# Shaping a nanobody against a TraR/DksA family regulator

The target is a TraR/DksA family transcriptional regulator from the Telluria group, or possibly one domain of it: MNGLETQQWETLQERLRQDYAGLLAQLADETLHTAALRRPLPHETQASPSDNASQRSFEAQQMEAAAHTLQQLQSVRHALTKFAEASYGLCESCGDHIGYSRLNARPDARLCIDCQTRAELHGRPQPA

The starting binder is a nanobody (VHH): EVQLVESGGGLVQAGGSLRLSCVASGIISSRALMAWYRQPPGNERDWVATIRKDWTNYADSVKGRFTVSRDNAKNTLYLQMNSLEPEDTATYYCWDYLREIWGQGTLVTVSS

Predicted complex (target, then binder):
């Protein structure tokens, strides 16, 4: 299917399913961790400005981590959707086979190496 | 900046034919991966066909009845639908995989 042997197809799909589950767990942990940090500390009647600034800096870093995890999750979900549509493994820009070597290294790749290189040289927004 | 506009839908009797068009308002490569989807009333969007270069993949339910083609000079994707059945009733959308954009859809109603 699309330049992939049946076993390659099934293995890549299973890897992406596992990646998706792991990313969901990671996102849940990152968002739960952030929610816990927003609760007032016990016995605090007045927090110092330094303590609040440090907490807000940590919360900002956690929000950036969650945003990054969400981007990865969306990329993996996009790849998984293509299995049901029989389009997984096709370059979205030129329709050529992406190839097993590239997909084995990056299962959520959307472009063949040639189109990926062209997009990077021309500065256009790049899919995952 | 690229928009997709579907047209050609309407009411047709079972056994009839329709040809849908999807016109892109911006530049899309003649080799870009594109698709047709459909959404039956009250149901989720279903994949119909994907076109690439010299190959087209079709959903089993439409194989032999539907044909996707491209007119690069007009920046247009076509869906020729033959031997239509009531189960083909849906809003039809074209899809650009790279840009992840849908058209607004065109309604096809197949009466028995």
């Amino acid at each position: 299917m699309n330049g992939l042997e049946t076993q390659q197809w099934e293995t890549l799909q299973e890897r992406l399913r596992q990646d998706y589950a792991g990313l969901l767990a990671q996102l849940a942990d990152e968002t739960l961790h952030t929610a816990a940090l927003r609760r007032p500390l016990p016995h605090e009647t007045q927090a110092s400005p330094s303590d609040n600034a440090s907490q807000r800096s940590f919360e900002a870093q956690q929000m950036e981590a969650a945003a990054h995890t969400l981007q990865q999750l969306q990329s993996v979900r996009h790849a998984l959707t293509k299995f049901a549509e029989a389009s997984y493994g096709l370059c979205e820009s030129c329709g050529d086979h992406i190839g097993y070597s590239r997909l084995n290294a990056r299962p959520d790749a959307r472009l063949c190496i040639d189109c990926q290189t062209r997009a990077e040289l021309h500065g256009r927004p790049q899919p995952a | 900046e690229v928009q997709l506009v579907e047209s050609g839908g309407g009411l047709v009797q079972a056994g009839g034919s329709l040809r849908l068009s999807c016109v892109a308002s911006g530049i899309i490569s003649s080799r870009a991966l594109m698709a047709w989807y459909r959404q039956p009333p009250g149901n989720e969007r279903d994949w119909v066909a994907t076109i690439r270069k010299d190959w087209t993949n079709y959903a089993d339910s439409v194989k032999g009845r539907f044909t996707v083609s491209r007119d690069n000079a007009k920046n247009t994707l076509y869906l020729q639908m033959n031997s239509l059945e009531p189960e083909d009733t849906a809003t039809y959308y074209c899809w650009d995989y790279l840009r992840e954009i849908w058209g607004q859809g065109t309604l096809v109603t197949v009466s028995s």

Numbering runs sequentially along each chain, with no antibody scheme. All structures and effects on binding here are a model's predictions, and none has been measured.

The target's site joins a helical patch (His78, Thr81, Lys82, Glu85) to loops carrying Ala86, Leu90 through His97, and Arg110. The binder's CDR1 lies along Leu90 to Cys94, CDR2 meets Gly95 and Asp96, the framework touches Glu85, and CDR3 spans helix and loops. Below, swaps are always in the binder, and their contact partners belong to the target.

## 1. p.Leu98Gly

This CDR3 swap ranks far lower than the start. Leu98 rests against Glu92 and Ser93, and its backbone hydrogen-bonds to Arg110. With glycine, the model cannot place the binder reliably, perhaps because the loop loses packing and gains flexibility.

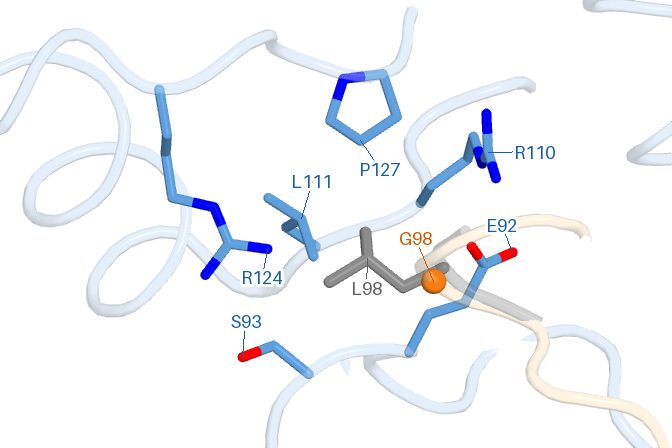
p.Leu98Gly overlaid on the earlier pose near Glu92, Ser93 and Arg110, with the old side chain gray, the new orange and target residues blue. Dashes in these pictures mark polar contacts in a single prediction; the text follows the consensus of the predictions, so the two can differ.

## 2. p.Arg52Ile and p.Glu100Gln

The pair is computed to be unfavorable. Arg52 in CDR2 contacts Leu90 and hydrogen-bonds to the Gly95 backbone, while Glu100 in CDR3 touches His78 and forms a salt bridge with Arg110. The candidate yields no dependable pose, and neither swap can be blamed individually.

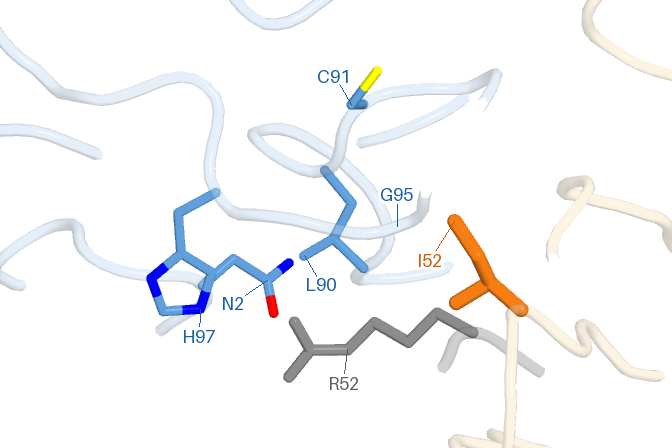
p.Arg52Ile beside target Leu90 and Gly95.

## 3. p.Tyr97Arg

This candidate is predicted to bind worse. Tyr97 in CDR3 lies against Lys82 and Glu92 and hydrogen-bonds to Glu85. Arginine makes a salt bridge with Glu85 and adds hydrogen bonds to His78 and Thr81. However, binder Leu33 loses its backbone bond to Glu92, which may outweigh those gains.

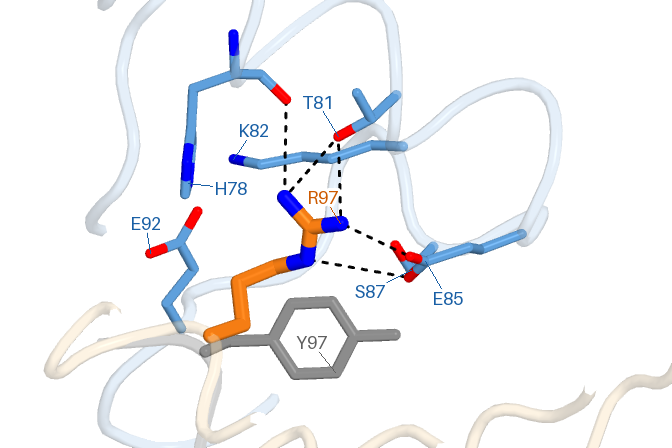
p.Tyr97Arg among target His78, Thr81 and Glu85.

## 4. p.Ser29Lys and p.Asn57Tyr

Together these rank higher, giving a new best design so far. In CDR1, Ser29 only grazes Ser93, whereas lysine hydrogen-bonds to it, despite nearing the like-charged Arg118. In CDR2, Asn57 hardly reaches Ala86, whereas tyrosine packs against it and hydrogen-bonds to Asn2. Longer side chains plausibly close both gaps, but their contributions cannot be separated here.

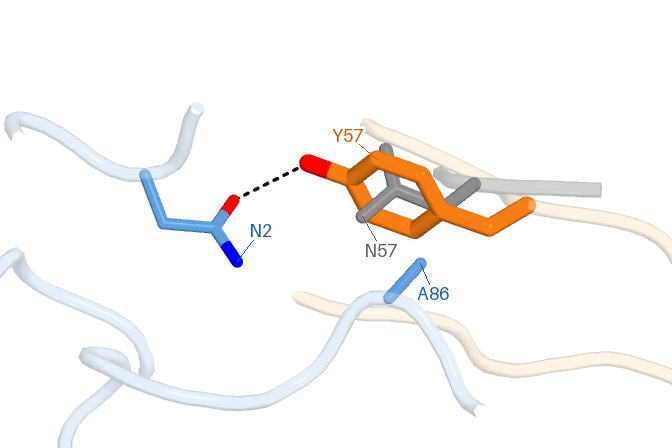
p.Asn57Tyr with target Asn2 and Ala86.

## 5. p.Tyr97Gln

A much weaker binder is expected. Tyr97 now contacts Ser87 as well as Lys82, Glu92 and Glu85. Glutamine can donate hydrogen bonds but offers less packing surface, and the modelled complex becomes too uncertain to interpret.

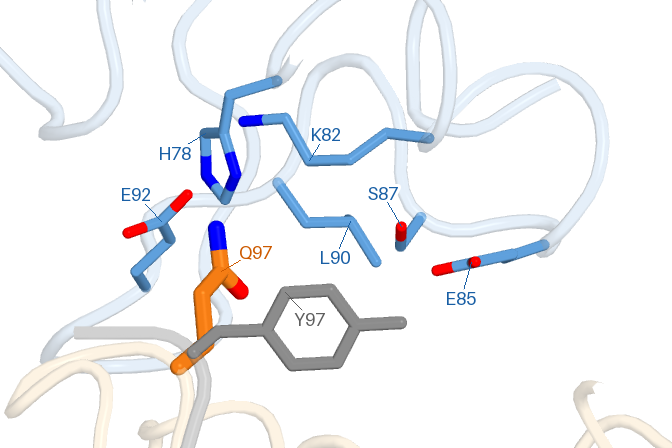
p.Tyr97Gln overlaid on the earlier pose near target Lys82, Glu85 and Glu92.

## 6. p.Tyr97Arg

With Lys29 and Tyr57 present, this swap is computed to be favorable and is kept. Arginine again replaces the hydrogen bond to Glu85 with a salt bridge and reaches His78 and Thr81. This time binder Leu33 keeps its backbone bond and gains contact with Ser87. Binder Trp47 picks up Ala86, although Tyr37 stops packing against Glu85. The earlier swaps may help the interface accommodate arginine.

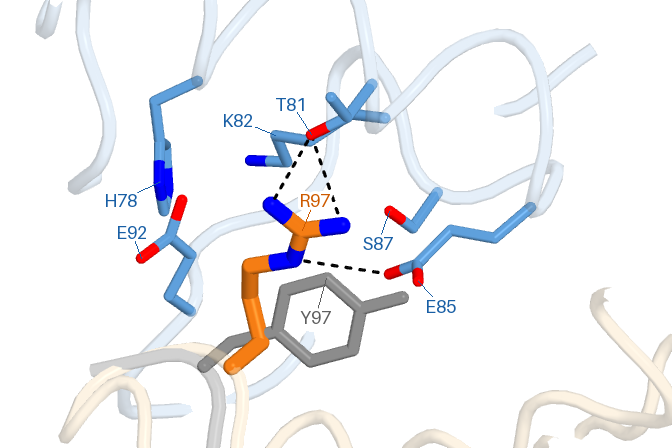
p.Tyr97Arg facing target Thr81, Lys82 and Glu85.

## 7. p.Tyr57Asn

The reversion ranks far lower. Asparagine loses the bond to Asn2 and only skims Glu85 and Ala86. Binder Trp55 gains Leu90, but Leu33 loses its Ser87 contact and Glu92 bond, and Trp47 leaves Ala86. This isolates Tyr57, which appears to support contacts beyond its own.

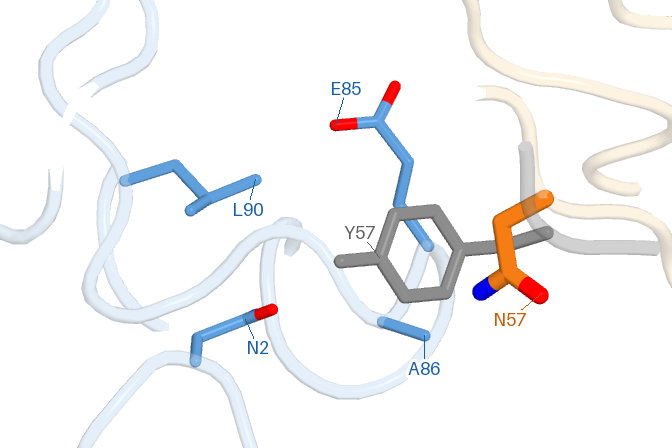
p.Tyr57Asn near target Asn2, Glu85 and Ala86.

## 8. p.Leu98Gly

In this background, the swap is predicted to bind far worse. Glycine keeps only a faint touch on Glu92, losing Ser93 and Arg110. Binder Glu100 gains a hydrogen bond to His78, but Arg31 and Leu33 lose theirs to the backbone of Cys94 and Glu92. Leucine seems to help seat CDR1 as well.

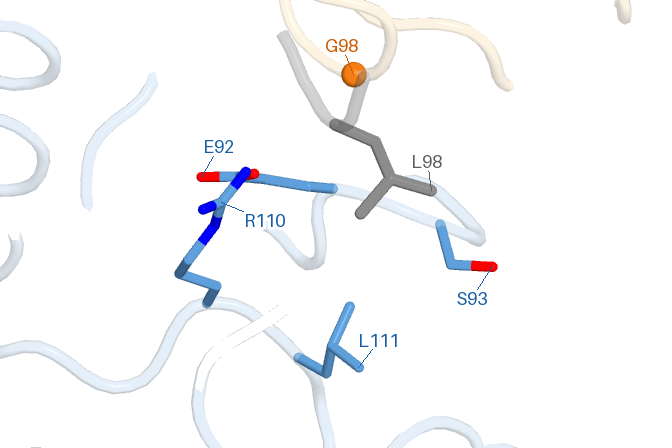
p.Leu98Gly beside target Glu92, Ser93 and Arg110.

## 9. p.Tyr57Trp

The larger ring is computed to be strongly unfavorable, and no trustworthy pose emerges. Tryptophan lacks tyrosine's hydroxyl and may be the wrong shape to meet both Asn2 and Ala86.

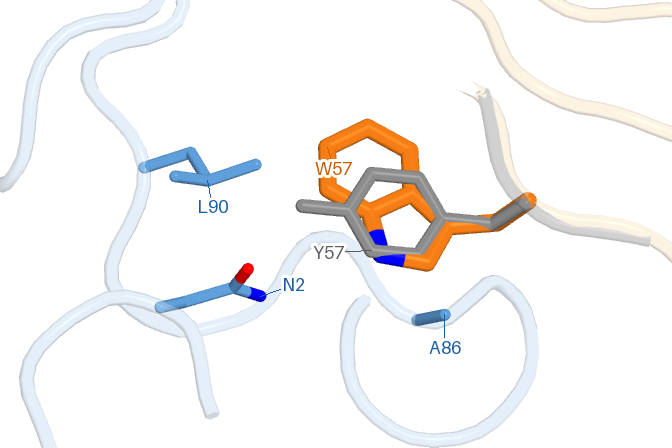
p.Tyr57Trp overlaid on the earlier pose near target Asn2 and Ala86.

## 10. p.Arg97Lys

This candidate is expected to be a much weaker binder. Yet lysine retains the Glu85 salt bridge, the Thr81 hydrogen bond and the packing against His78, Lys82 and Glu92. The contacts do not explain the drop, but positive charge alone is evidently insufficient.

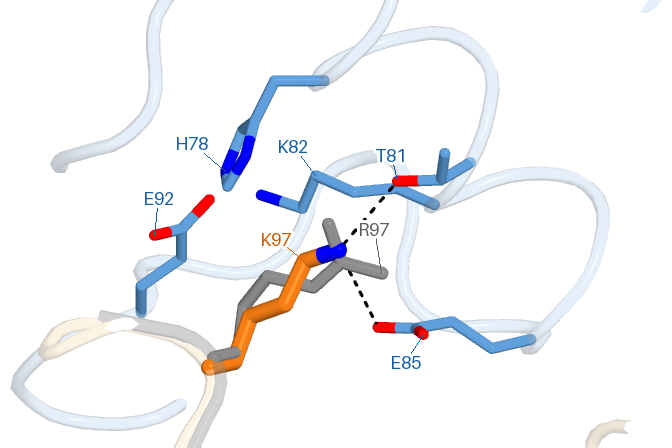
p.Arg97Lys with target Thr81 and Glu85.

## 11. p.Arg31Lys and p.Arg97Tyr

The combination ranks lower. In CDR1, Arg31 bonds to the Cys94 and Gly95 backbones and pairs with Asp96, whereas lysine merely rests on Cys94. Tyr97 regains Ser87 and Arg110 but gives up His78, Thr81 and the Glu85 salt bridge. Either swap could carry the cost.

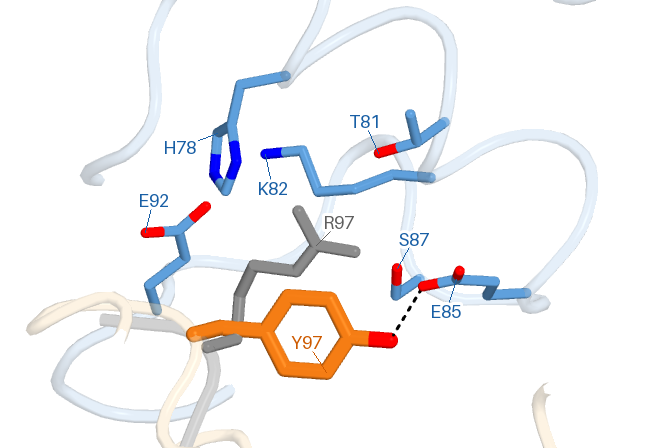
p.Arg97Tyr among target Thr81, Glu85 and Ser87.

## 12. p.Leu98Arg

The candidate is predicted to bind worse. Arginine preserves leucine's contacts with Glu92, Ser93 and Arg110, so no lost contact accounts for this. A positive charge near Arg110 may be unwelcome.

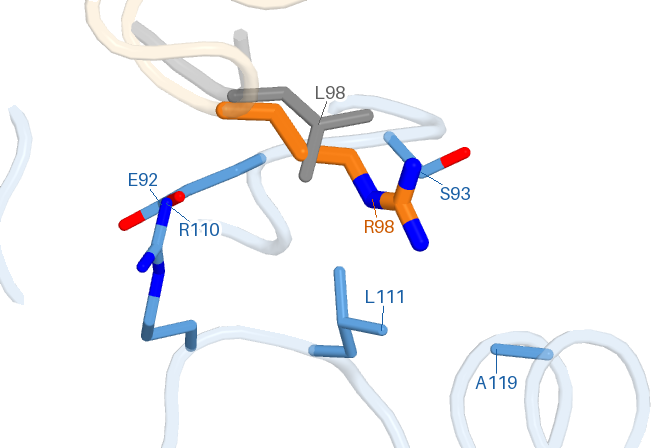
p.Leu98Arg near target Glu92, Ser93 and Arg110.

## 13. p.Leu98Phe

Phenylalanine ranks far lower here. It keeps leucine's contacts and adds Leu111, but binder Arg31 stops packing against Cys94 and Leu33 loses its Glu92 backbone bond. In this background, the ring may unsettle CDR1.

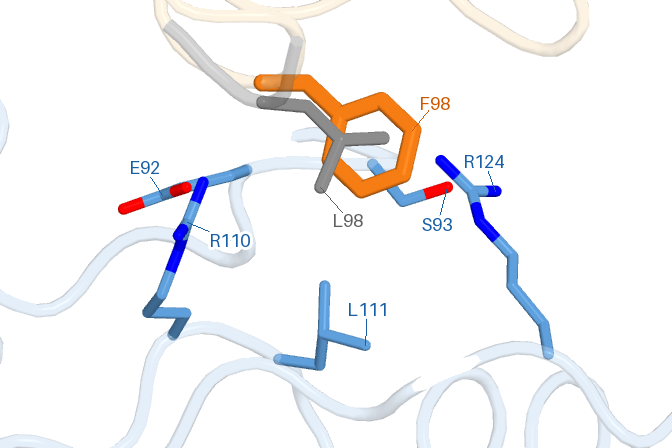
p.Leu98Phe with target Glu92, Ser93 and Leu111.

## 14. p.Arg97His

This swap is computed to be highly unfavorable, leaving the binder's placement uncertain. Histidine is shorter and usually neutral, so it probably cannot reproduce arginine's links to Thr81 and Glu85.

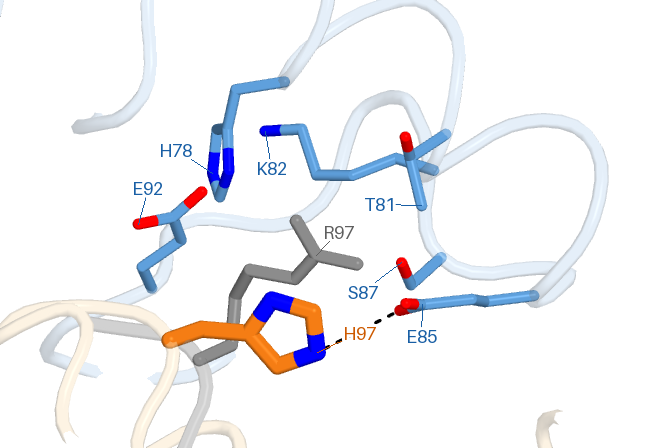
p.Arg97His near target Thr81, Lys82 and Glu85.

## 15. p.Arg52Gly

A stronger binder is expected, and this becomes the best design so far. Arginine's packing against Leu90 and bond to Gly95 disappear, leaving only a light touch on Gly95. Binder Arg31 also loses its Cys94 hydrogen bond and Asp96 salt bridge. In exchange, binder Lys53 gains a backbone bond with Gly95 and packs against Asp96, while Trp55 meets Leu90. Removing the side chain apparently lets CDR2 settle closer.

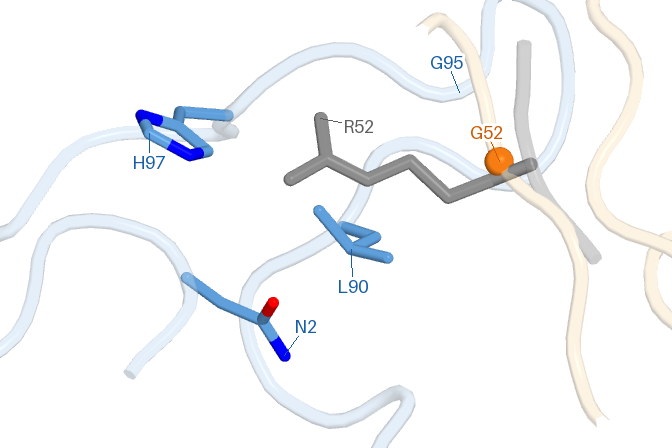
p.Arg52Gly beside target Leu90, Gly95 and His97.

## 16. p.Gly52Gln

Glutamine is predicted to bind far worse. It contacts Leu90 and Gly95 and bonds to the Cys91 backbone. Binder Arg31 recovers its Cys94 and Asp96 interactions but loses its backbone bond to Gly95, and Leu33 leaves Leu90. A side chain here seems to compete with its neighbors for the target's loop.

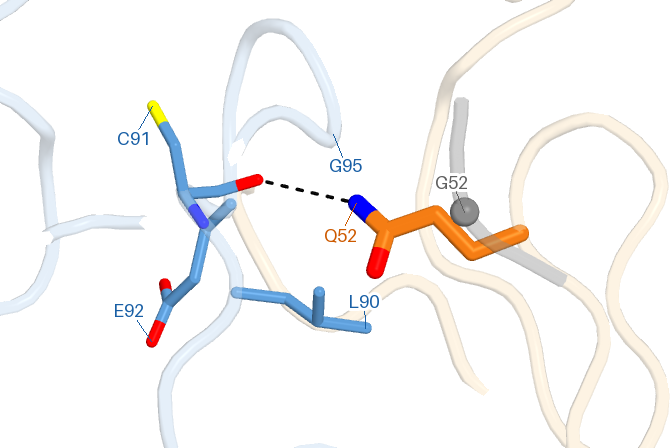
p.Gly52Gln with target Leu90, Cys91 and Gly95.

## 17. p.Arg97Leu

This candidate ranks lower. Leucine packs against Glu85 and Glu92 and keeps the backbone bond to Arg110 that Arg97 now makes. It loses His78, Thr81, Lys82 and the salt bridge, suggesting that hydrophobic packing only partly serves this polar patch.

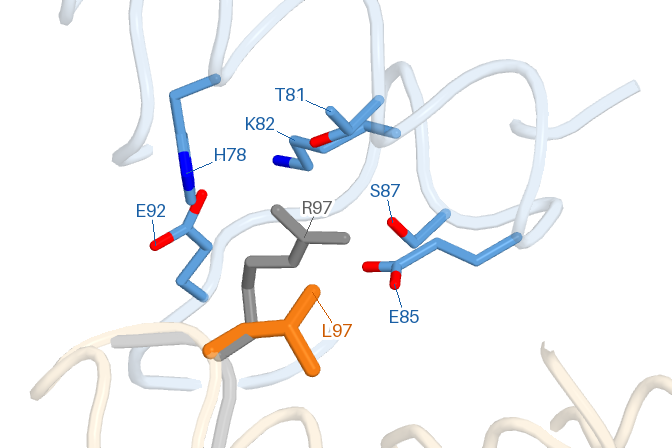
p.Arg97Leu near target Glu85 and Glu92.

## 18. p.Arg31His

Predicted binding is essentially unchanged, and Arg31 stays. Histidine loses the packing against Cys94 but retains the backbone bond with Gly95. In this design, the main chain at 31 seems to matter more than the side chain.

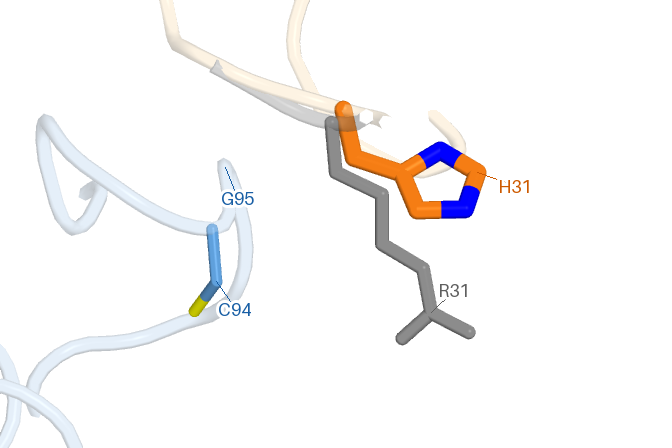
p.Arg31His beside target Cys94 and Gly95.

## 19. p.Leu98Phe

With Gly52 present, this swap ranks about level, and Leu98 stays. The ring trades Ser93 for Leu111, and binder Arg97 loses its backbone bond to Arg110. CDR1 keeps its contacts this time, which may explain why the earlier penalty disappears.

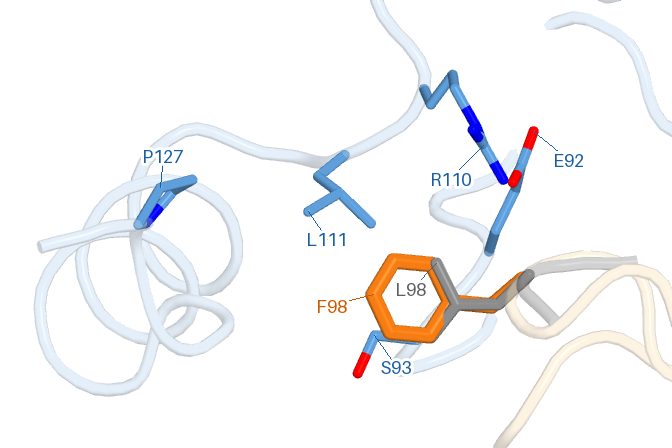
p.Leu98Phe with target Glu92, Arg110 and Leu111.

## What this target wants from a binder

The best design overall carries p.Ser29Lys, p.Arg52Gly, p.Asn57Tyr and p.Tyr97Arg. It ranks far higher than the start, with a confidently predicted interface: EVQLVESGGGLVQAGGSLRLSCVASGIIKSRALMAWYRQPPGNERDWVATIGKDWTYYADSVKGRFTVSRDNAKNTLYLQMNSLEPEDTATYYCWDRLREIWGQGTLVTVSS

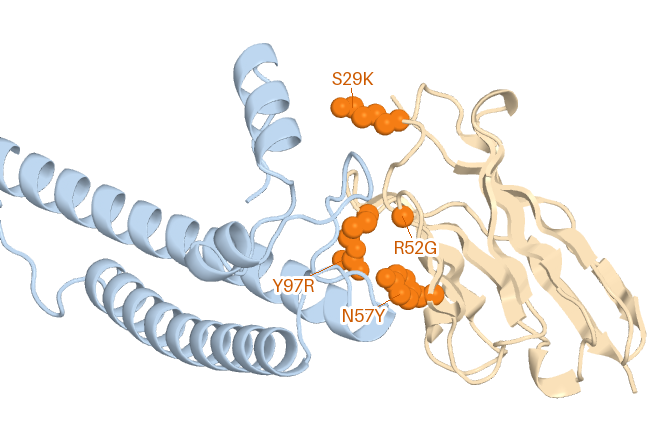
The final complex, with the target pale blue, the binder pale orange and the changed side chains as orange spheres.

The predictions favor arginine at binder position 97, linking target Thr81 and Glu85, once Lys29 and Tyr57 are present. They favor tyrosine at 57 to span target Asn2 and Ala86, and leucine at 98 against target Glu92 and Ser93. Glycine at 52 appears to make room for binder Lys53 and Trp55 along the target's loop. Lys29 contacts target Ser93, but its separate value is untested.

The predictions also favor preserving the backbone bonds from binder Leu33 to target Glu92 and from binder position 31 to target Gly95. One or the other is lost in several lower-ranking candidates.

They argue against glutamine at 52, asparagine or tryptophan at 57, lysine, histidine, glutamine or leucine at 97, and glycine or arginine at 98. Phenylalanine at 98 is at best neutral, and like arginine at 97, its computed effect depends on the rest of the binder.